Mutating a nanobody against cyanobacterial nitrogen regulatory protein P-II

The surface this nanobody covers on nitrogen regulatory protein P-II, from Cyanophyceae, runs from a helix with charged side chains, across a short loop, to neighboring strands with hydrophobic ones.

Target: MQAVKRIEIVSDSVESHKIIKVLESVGVLNYTVIRNVIGKGVRGTNSGDLDMSMLENDYVIAFFLEEKTKSLVEKLKPVTKKFGGVCYISDAMAIHAVQSISS

Starting nanobody: QVQLVESVGGLVQPGDSLRLSCAASGPGASSVPMAWFRQVPGKEREFVSHIGLTGVALYADSVEGRFTISRDSAKRTVYLQMNTLAPEDTAAYYCAALKPFALIYNSAADYDSWGQGTLVTVSS

Here is the predicted structure of the unmutated complex.
């Protein structure tokens, strides 16, 4: 097993391409995009259901080694600032990772 | 299952330029991140350059500023433009395709399809 970091980003569908470019620019290669998701945040509880149904969002999930965390966060800041979203980073274990693990 | 064929390399002088190409075929050939590695006899394969699906390029420090990787997705071909060649660049150059679950873009172990290699010699 290989210890990794996971990042989760909900973004406007227009911005998801920029997020993928940032991931690639720091060498984060393992990512998945789920398109056309609906999200509701604390701010959105008073906006009504029509505003949520009109929001076109993508969900980006990616996995990377800890050493990438700083550079990824730095490069994501300008992209995520535009849509006011939150990026979540958590710990995970990769079962199928083929990276050599030294003793 | 991606099959990779490099162009013919060559013998050049220090300071010269050379362009390598790598043609990819087979299932998934147009949708896989690609890289160049090089190898001097008796040494491990050394990472040279990587290009992602969006066209973002990454380079080894030793070649950054001199080499440029690019991709023509319509032709399923990746190129390596090598400028300001030096004797230290003499090696067999291999193109490679990234494994589906790769975590490290500059580790040869994360690549599962390889070309046959092409020799580039920069005279000393």
């Amino acid at each position: 097993m290989q210890a990794v970091k996971r990042i989760e980003i909900v973004s406007d569908s227009v911005e998801s391409h920029k997020i993928i470019k940032v991931l690639e620019s720091v060498g984060v290669l393992n990512y998945t995009v789920i398109r056309n998701v609906i999200g509701k945040g604390v701010r959105g509880t008073n906006s009504g259901d029509l505003d949520m149904s009109m929001l076109e969002n993508d969900y980006v999930i990616a996995f990377f080694l800890e050493e990438k965390t700083k550079s990824l966060v730095e490069k994501l800041k300008p992209v995520t600032k535009k849509f006011g979203g939150v990026c979540y980073i958590s710990d995970a274990m990769a079962i199928h990772a083929v990276q050599s693990i030294s003793s | 299952q991606v099959q990779l064929v490099e162009s013919v390399g060559g013998l050049v002088q220090p300071g010269d330029s050379l362009r390598l190409s790598c043609a990819a075929s087979g299932p998934g050939a147009s949708s896989v991140p690609m890289a160049w590695f090089r190898q001097v006899p008796g040494k491990e394969r050394e990472f040279v350059s990587h290009i992602g699906l969006t066209g973002v390029a990454l380079y080894a420090d030793s070649v950054e500023g001199r080499f440029t990787i690019s991709r023509d997705s319509a032709k399923r071909t990746v190129y390596l433009q090598m400028n300001t060649l030096a004797p230290e660049d003499t090696a067999a150059y291999y193109c490679a395709a990234l494994k589906p679950f790769a975590l490290i873009y500059n580790s040869a172990a994360d690549y599962d399809s390889w070309g046959q290699g092409t020799l580039v010699t920069v005279s000393s």

Residues are numbered sequentially along each chain, without an antibody numbering scheme. All structures and binding outcomes here are computed, not measured.

At the start, the binder's CDR2 loop lies against I20, K21, E24 and S25 of the target helix. Its CDR3 loop reaches the target's G27, L29, F63 and L65. Each trial mutates the running best, which is initially this starting design.

1. The modeled complex suggests that L53Y with D110S leaves binding about the same. Binder position 53, in CDR2, hydrogen-bonds to target E24 through its backbone, which tyrosine does as readily as leucine. In CDR3, D110 only grazes target Q99, and serine finds no steady partner. Neither mutation is kept.

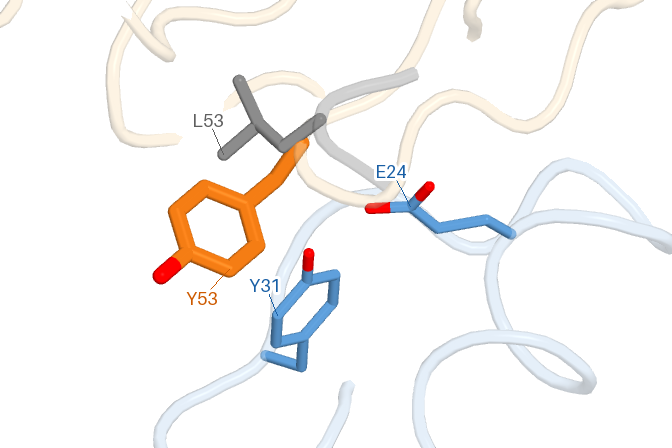
L53Y near target E24 and Y31, with the old side chain in gray, the new one in orange and target residues in blue. Here and below, any dashes link polar atoms that lie close in one sampled model; the discussion ignores those that don't recur across predictions.

2. For Y105N in CDR3, the prediction is roughly equivalent to the running best. The tyrosine rests on target G27 and L29, whereas asparagine makes no lasting contact. The pose shifts: binder P33 meets target L29, the backbone of binder K99 hydrogen-bonds to target N30, and binder T54 leaves target I20. These gains may offset the losses. Y105 stays.

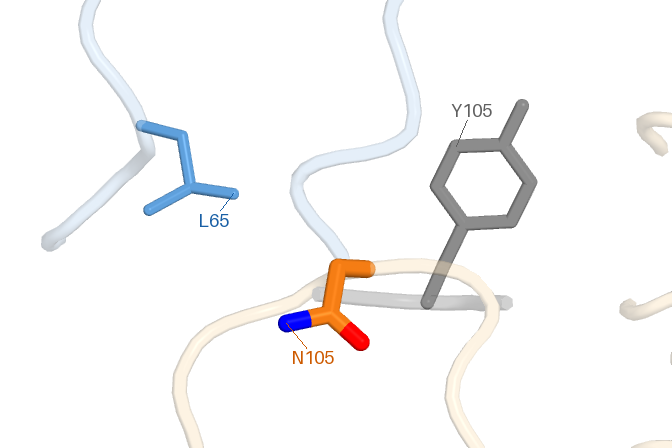
Y105N near target L65, with the old binder laid onto the new pose.

3. The V56L variant is scored against the running best, and its predicted binding is far worse. This CDR2 valine sits against K21, E24 and S25 on the target helix. With leucine, no reliable placement of the binder emerges, suggesting that the longer side chain does not fit there.

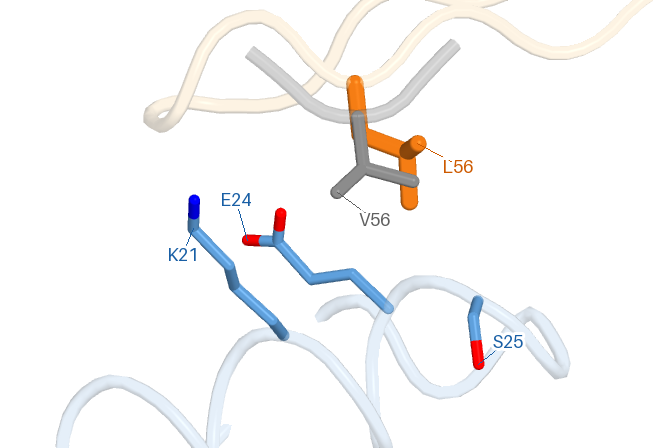
V56L beside target K21, E24 and S25.

4. Given T54D and L103G, the variant is expected to fall far short of the running best. In CDR2, T54 touches target I20, K21 and E24 and hydrogen-bonds to the last two. In CDR3, L103 lies on target F63. The variant's pose is uncertain. Aspartate may be repelled by E24, and glycine removes a hydrophobic contact, but their effects cannot be separated.

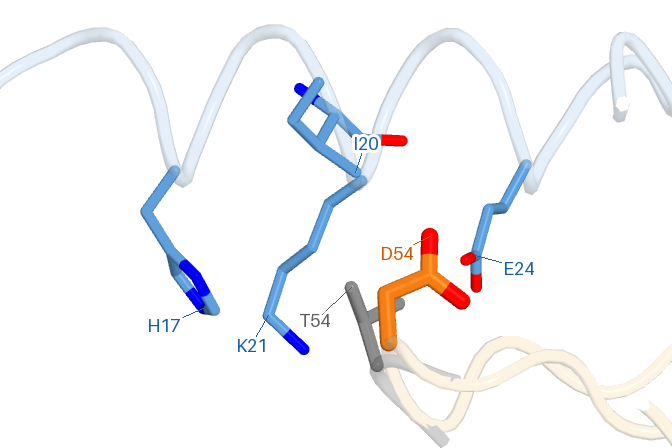
T54D with target H17, I20, K21 and E24, the variant laid onto the earlier design's pose.

5. Modeling suggests that A102G loosens binding. This CDR3 alanine only brushes target L29 and N30, yet the glycine variant has no dependable pose. So light a contact hardly explains the loss. Glycine's extra backbone freedom may unsettle the loop.

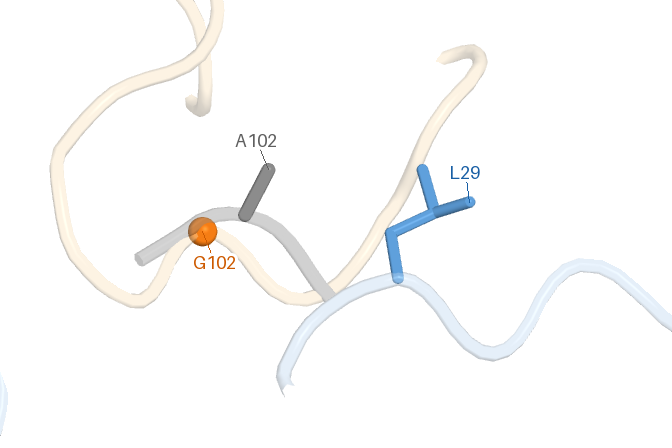
A102G beside target L29.

6. With I104V and Y105W together, the computed result is worse than the running best. These CDR3 neighbors cover target L65 and the G27–L29 stretch, respectively, and the model cannot settle on a position for the variant. Valine shortens one side chain while tryptophan enlarges the other, and either could disturb the fit.

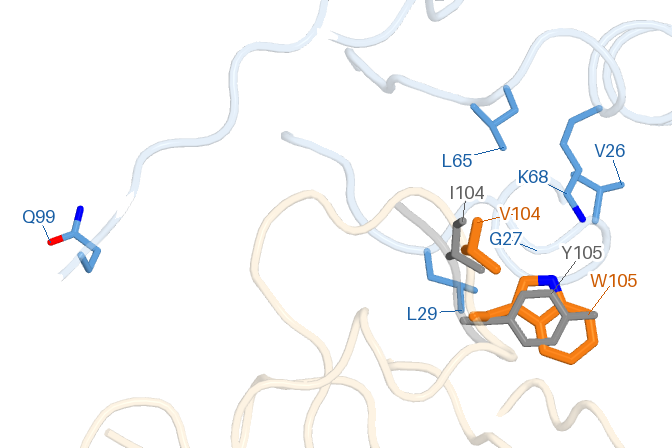
Y105W and I104V among target G27, L29, L65 and K68.

7. The L98F variant is predicted to bind less well than the running best. L98, in CDR3, makes a leucine-to-leucine contact with target L29. Phenylalanine is also hydrophobic, but leaves the pose in doubt, perhaps because a rigid, flat ring suits this spot less than a branched chain does.

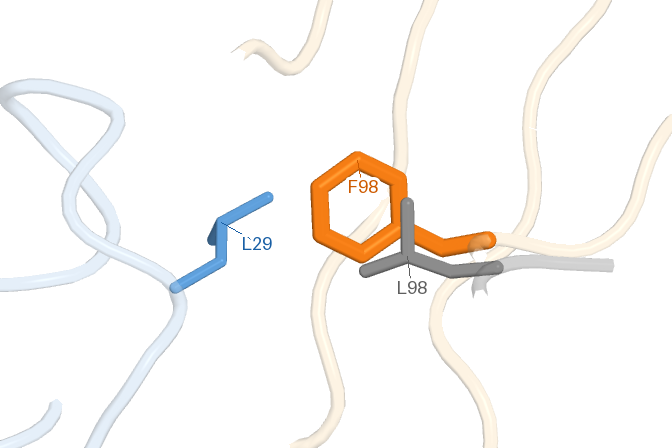
L98F next to target L29.

8. Given A102K, binding is expected to fall well below that of the running best. The alanine's slight contact with target L29 and N30 gives way to a complex that cannot be placed with confidence. Since glycine also loses ground, this position may need a side chain that is small but still restrains the backbone.

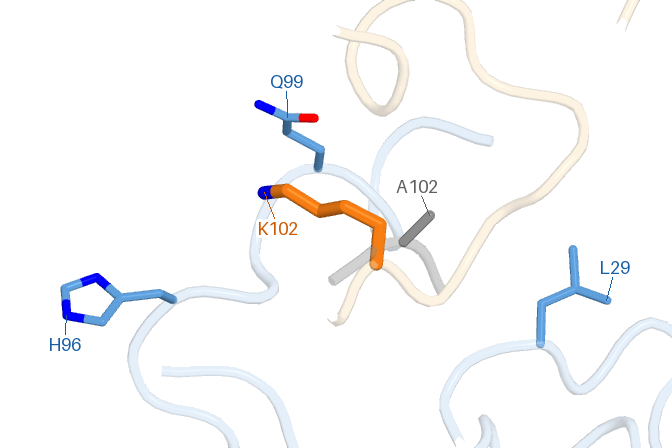
A102K with target L29, H96 and Q99.

9. The model suggests that A109S does not appreciably change binding. Neither alanine nor serine at this CDR3 position holds a contact with the target, so the added hydroxyl presumably has nothing to gain. The starting design remains the running best.

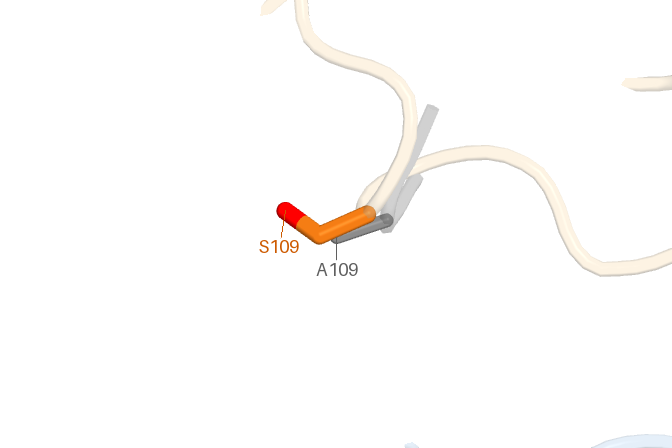
A109S, with no target residue close enough to be drawn.

10. For G52H with T54W, the prediction is far worse than the running best. In CDR2, G52 skims target E24, while T54 holds the helix through packing and hydrogen bonds. No convincing pose survives the change. Two added rings may crowd the loop, though the result does not show whether one alone would.

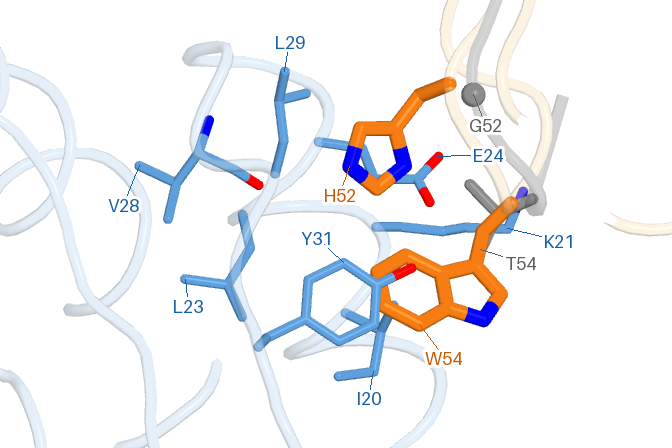
T54W and G52H near target I20, K21, E24 and Y31, the variant laid onto the earlier design's pose.

11. The L103W variant is compared with the running best, and its predicted binding is better. Where the CDR3 leucine reaches only target F63, tryptophan spreads across V4, F63, F64, L65 and A94. The backbone of binder A102 also gains a hydrogen bond to target N30. The broad indole ring appears to cover a hydrophobic patch that leucine leaves mostly unused. This variant becomes the running best.

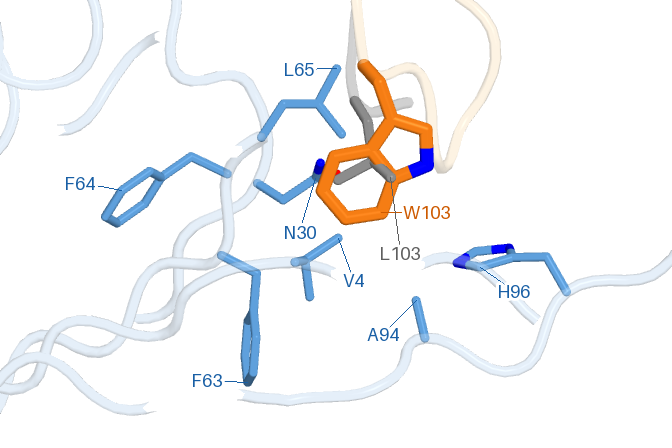
L103W among target V4, N30, F63, F64, L65 and A94.

12. Given H50F and K99T, the variant is expected to trail the running best by a wide margin. By now binder H50, in CDR2, only grazes target L29, and binder K99, in CDR3, has just a marginal contact with target Q99. The variant's placement is unreliable. These faint contacts do not explain so large a loss, and neither mutation can be singled out.

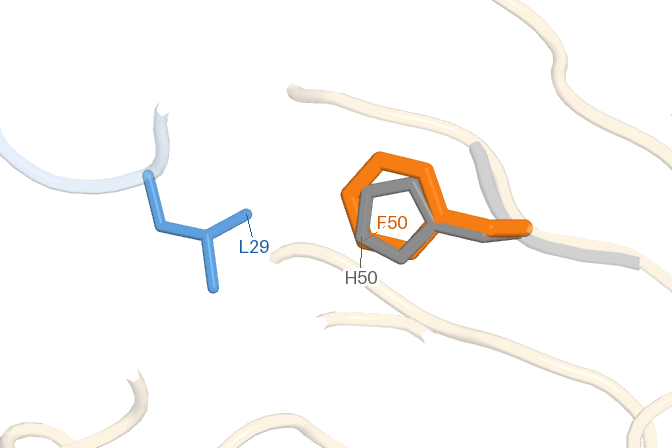
H50F near target L29, the variant laid onto the earlier design's pose.

13. The modeled complex suggests that F101D with W103T greatly loosens binding. In CDR3, F101 leans on target H96 and W103 covers the patch around target F63. The variant yields no trustworthy pose. Replacing both aromatic rings with small polar groups probably strips away much of the loop's hydrophobic contact, though each mutation's share is unknown.

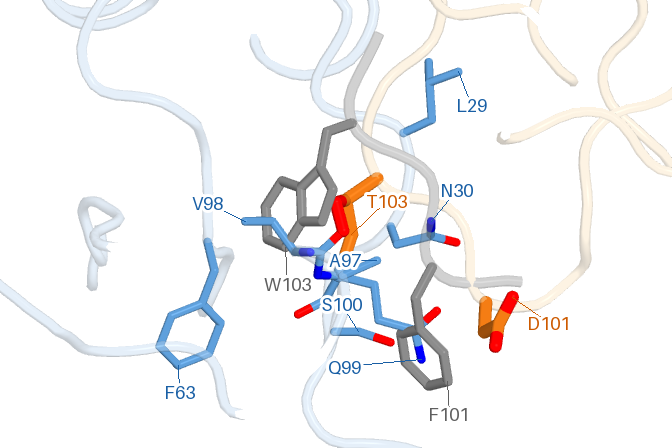
W103T and F101D near target L29, N30, F63 and Q99.

14. For W103Y alone, the computed outcome is far worse than the running best. The tryptophan's contacts, from target V4 to A94, give way to an uncertain pose, so an aromatic ring is apparently not enough. Tyrosine covers less area than tryptophan and, unlike either tryptophan or the original leucine, may push a hydroxyl into the hydrophobic patch.

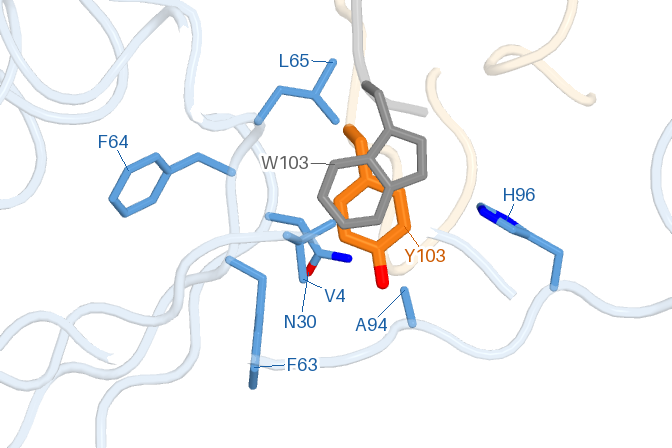
W103Y facing target V4, F63, F64, L65 and A94.

15. The I104H variant is judged, by prediction, to bind better than the running best. At this CDR3 position, both isoleucine and histidine lie against target L65, so the contacts do not explain the gain. A polar ring might suit a spot near target E67, but no bond to it is seen. I104H is carried forward alongside L103W.

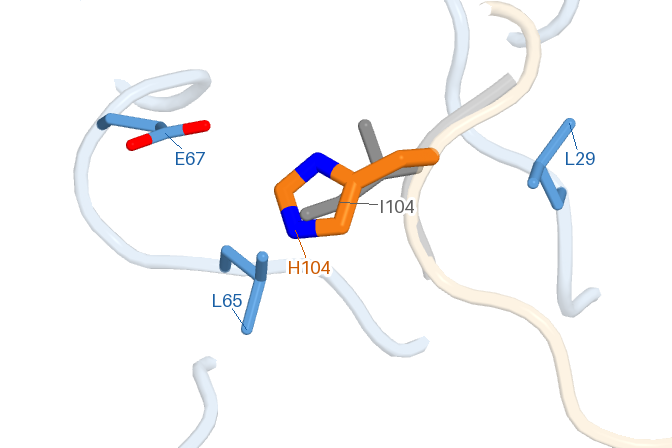
I104H beside target L29, L65 and E67.

16. Given T54Y and P100S, the variant is expected to surpass the running best. In CDR2, tyrosine gives up threonine's contacts with target K21 and its side-chain hydrogen bond to E24. It keeps I20 and the backbone bond to E24, and reaches target H17 and Y31. The backbone of binder V56 gains a hydrogen bond to E24 as well. In CDR3, position 100 only brushes target N30, before and after. The contacts point toward the tyrosine, but neither mutation is tested alone, and both are kept.

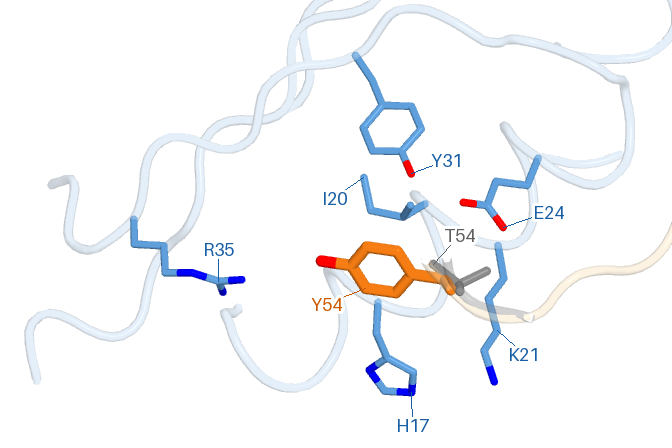
T54Y among target H17, I20, K21, E24, Y31 and R35.

The overall best design carries T54Y, P100S, L103W and I104H. It is predicted to bind far better than the starting design, with moderate confidence in the modeled interface.

Final nanobody: QVQLVESVGGLVQPGDSLRLSCAASGPGASSVPMAWFRQVPGKEREFVSHIGLYGVALYADSVEGRFTISRDSAKRTVYLQMNTLAPEDTAAYYCAALKSFAWHYNSAADYDSWGQGTLVTVSS

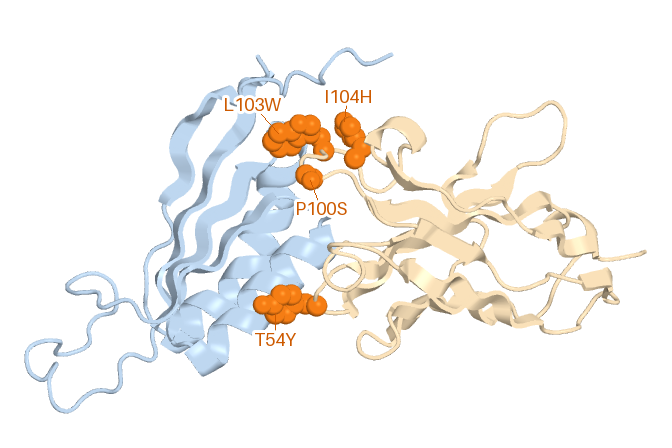
The whole final complex, with the target in pale blue, the binder in pale orange and side chains that differ from the start as orange spheres.

The predictions favor a binder that holds two parts of this target. On the strands and adjoining loop, they favor tryptophan at binder position 103, covering target V4, F63, F64, L65 and A94. On the helix, they favor backbone hydrogen bonds from binder positions 53, 54 and 56 to target E24, with a compact valine at 56 and L58 resting on target S25. Tyrosine at binder 54, tested only with P100S, extends the contact to target H17 and Y31.

Between these sites, the models favor binder L98 against target L29, and alanine at binder 102, whose backbone bonds to target N30. Binder Y105 covers target G27 and L29, although asparagine does about as well in a shifted pose. Histidine is preferred to isoleucine at binder 104 for unclear reasons, and it is not among the final model's main contacts.

The changes predicted to be worth avoiding are leucine at binder position 56, phenylalanine at 98, glycine or lysine at 102, and tyrosine at 103. Aspartate or tryptophan at 54 and glycine or threonine at 103 appear only in losing pairs, so they are suspect but not individually established as harmful.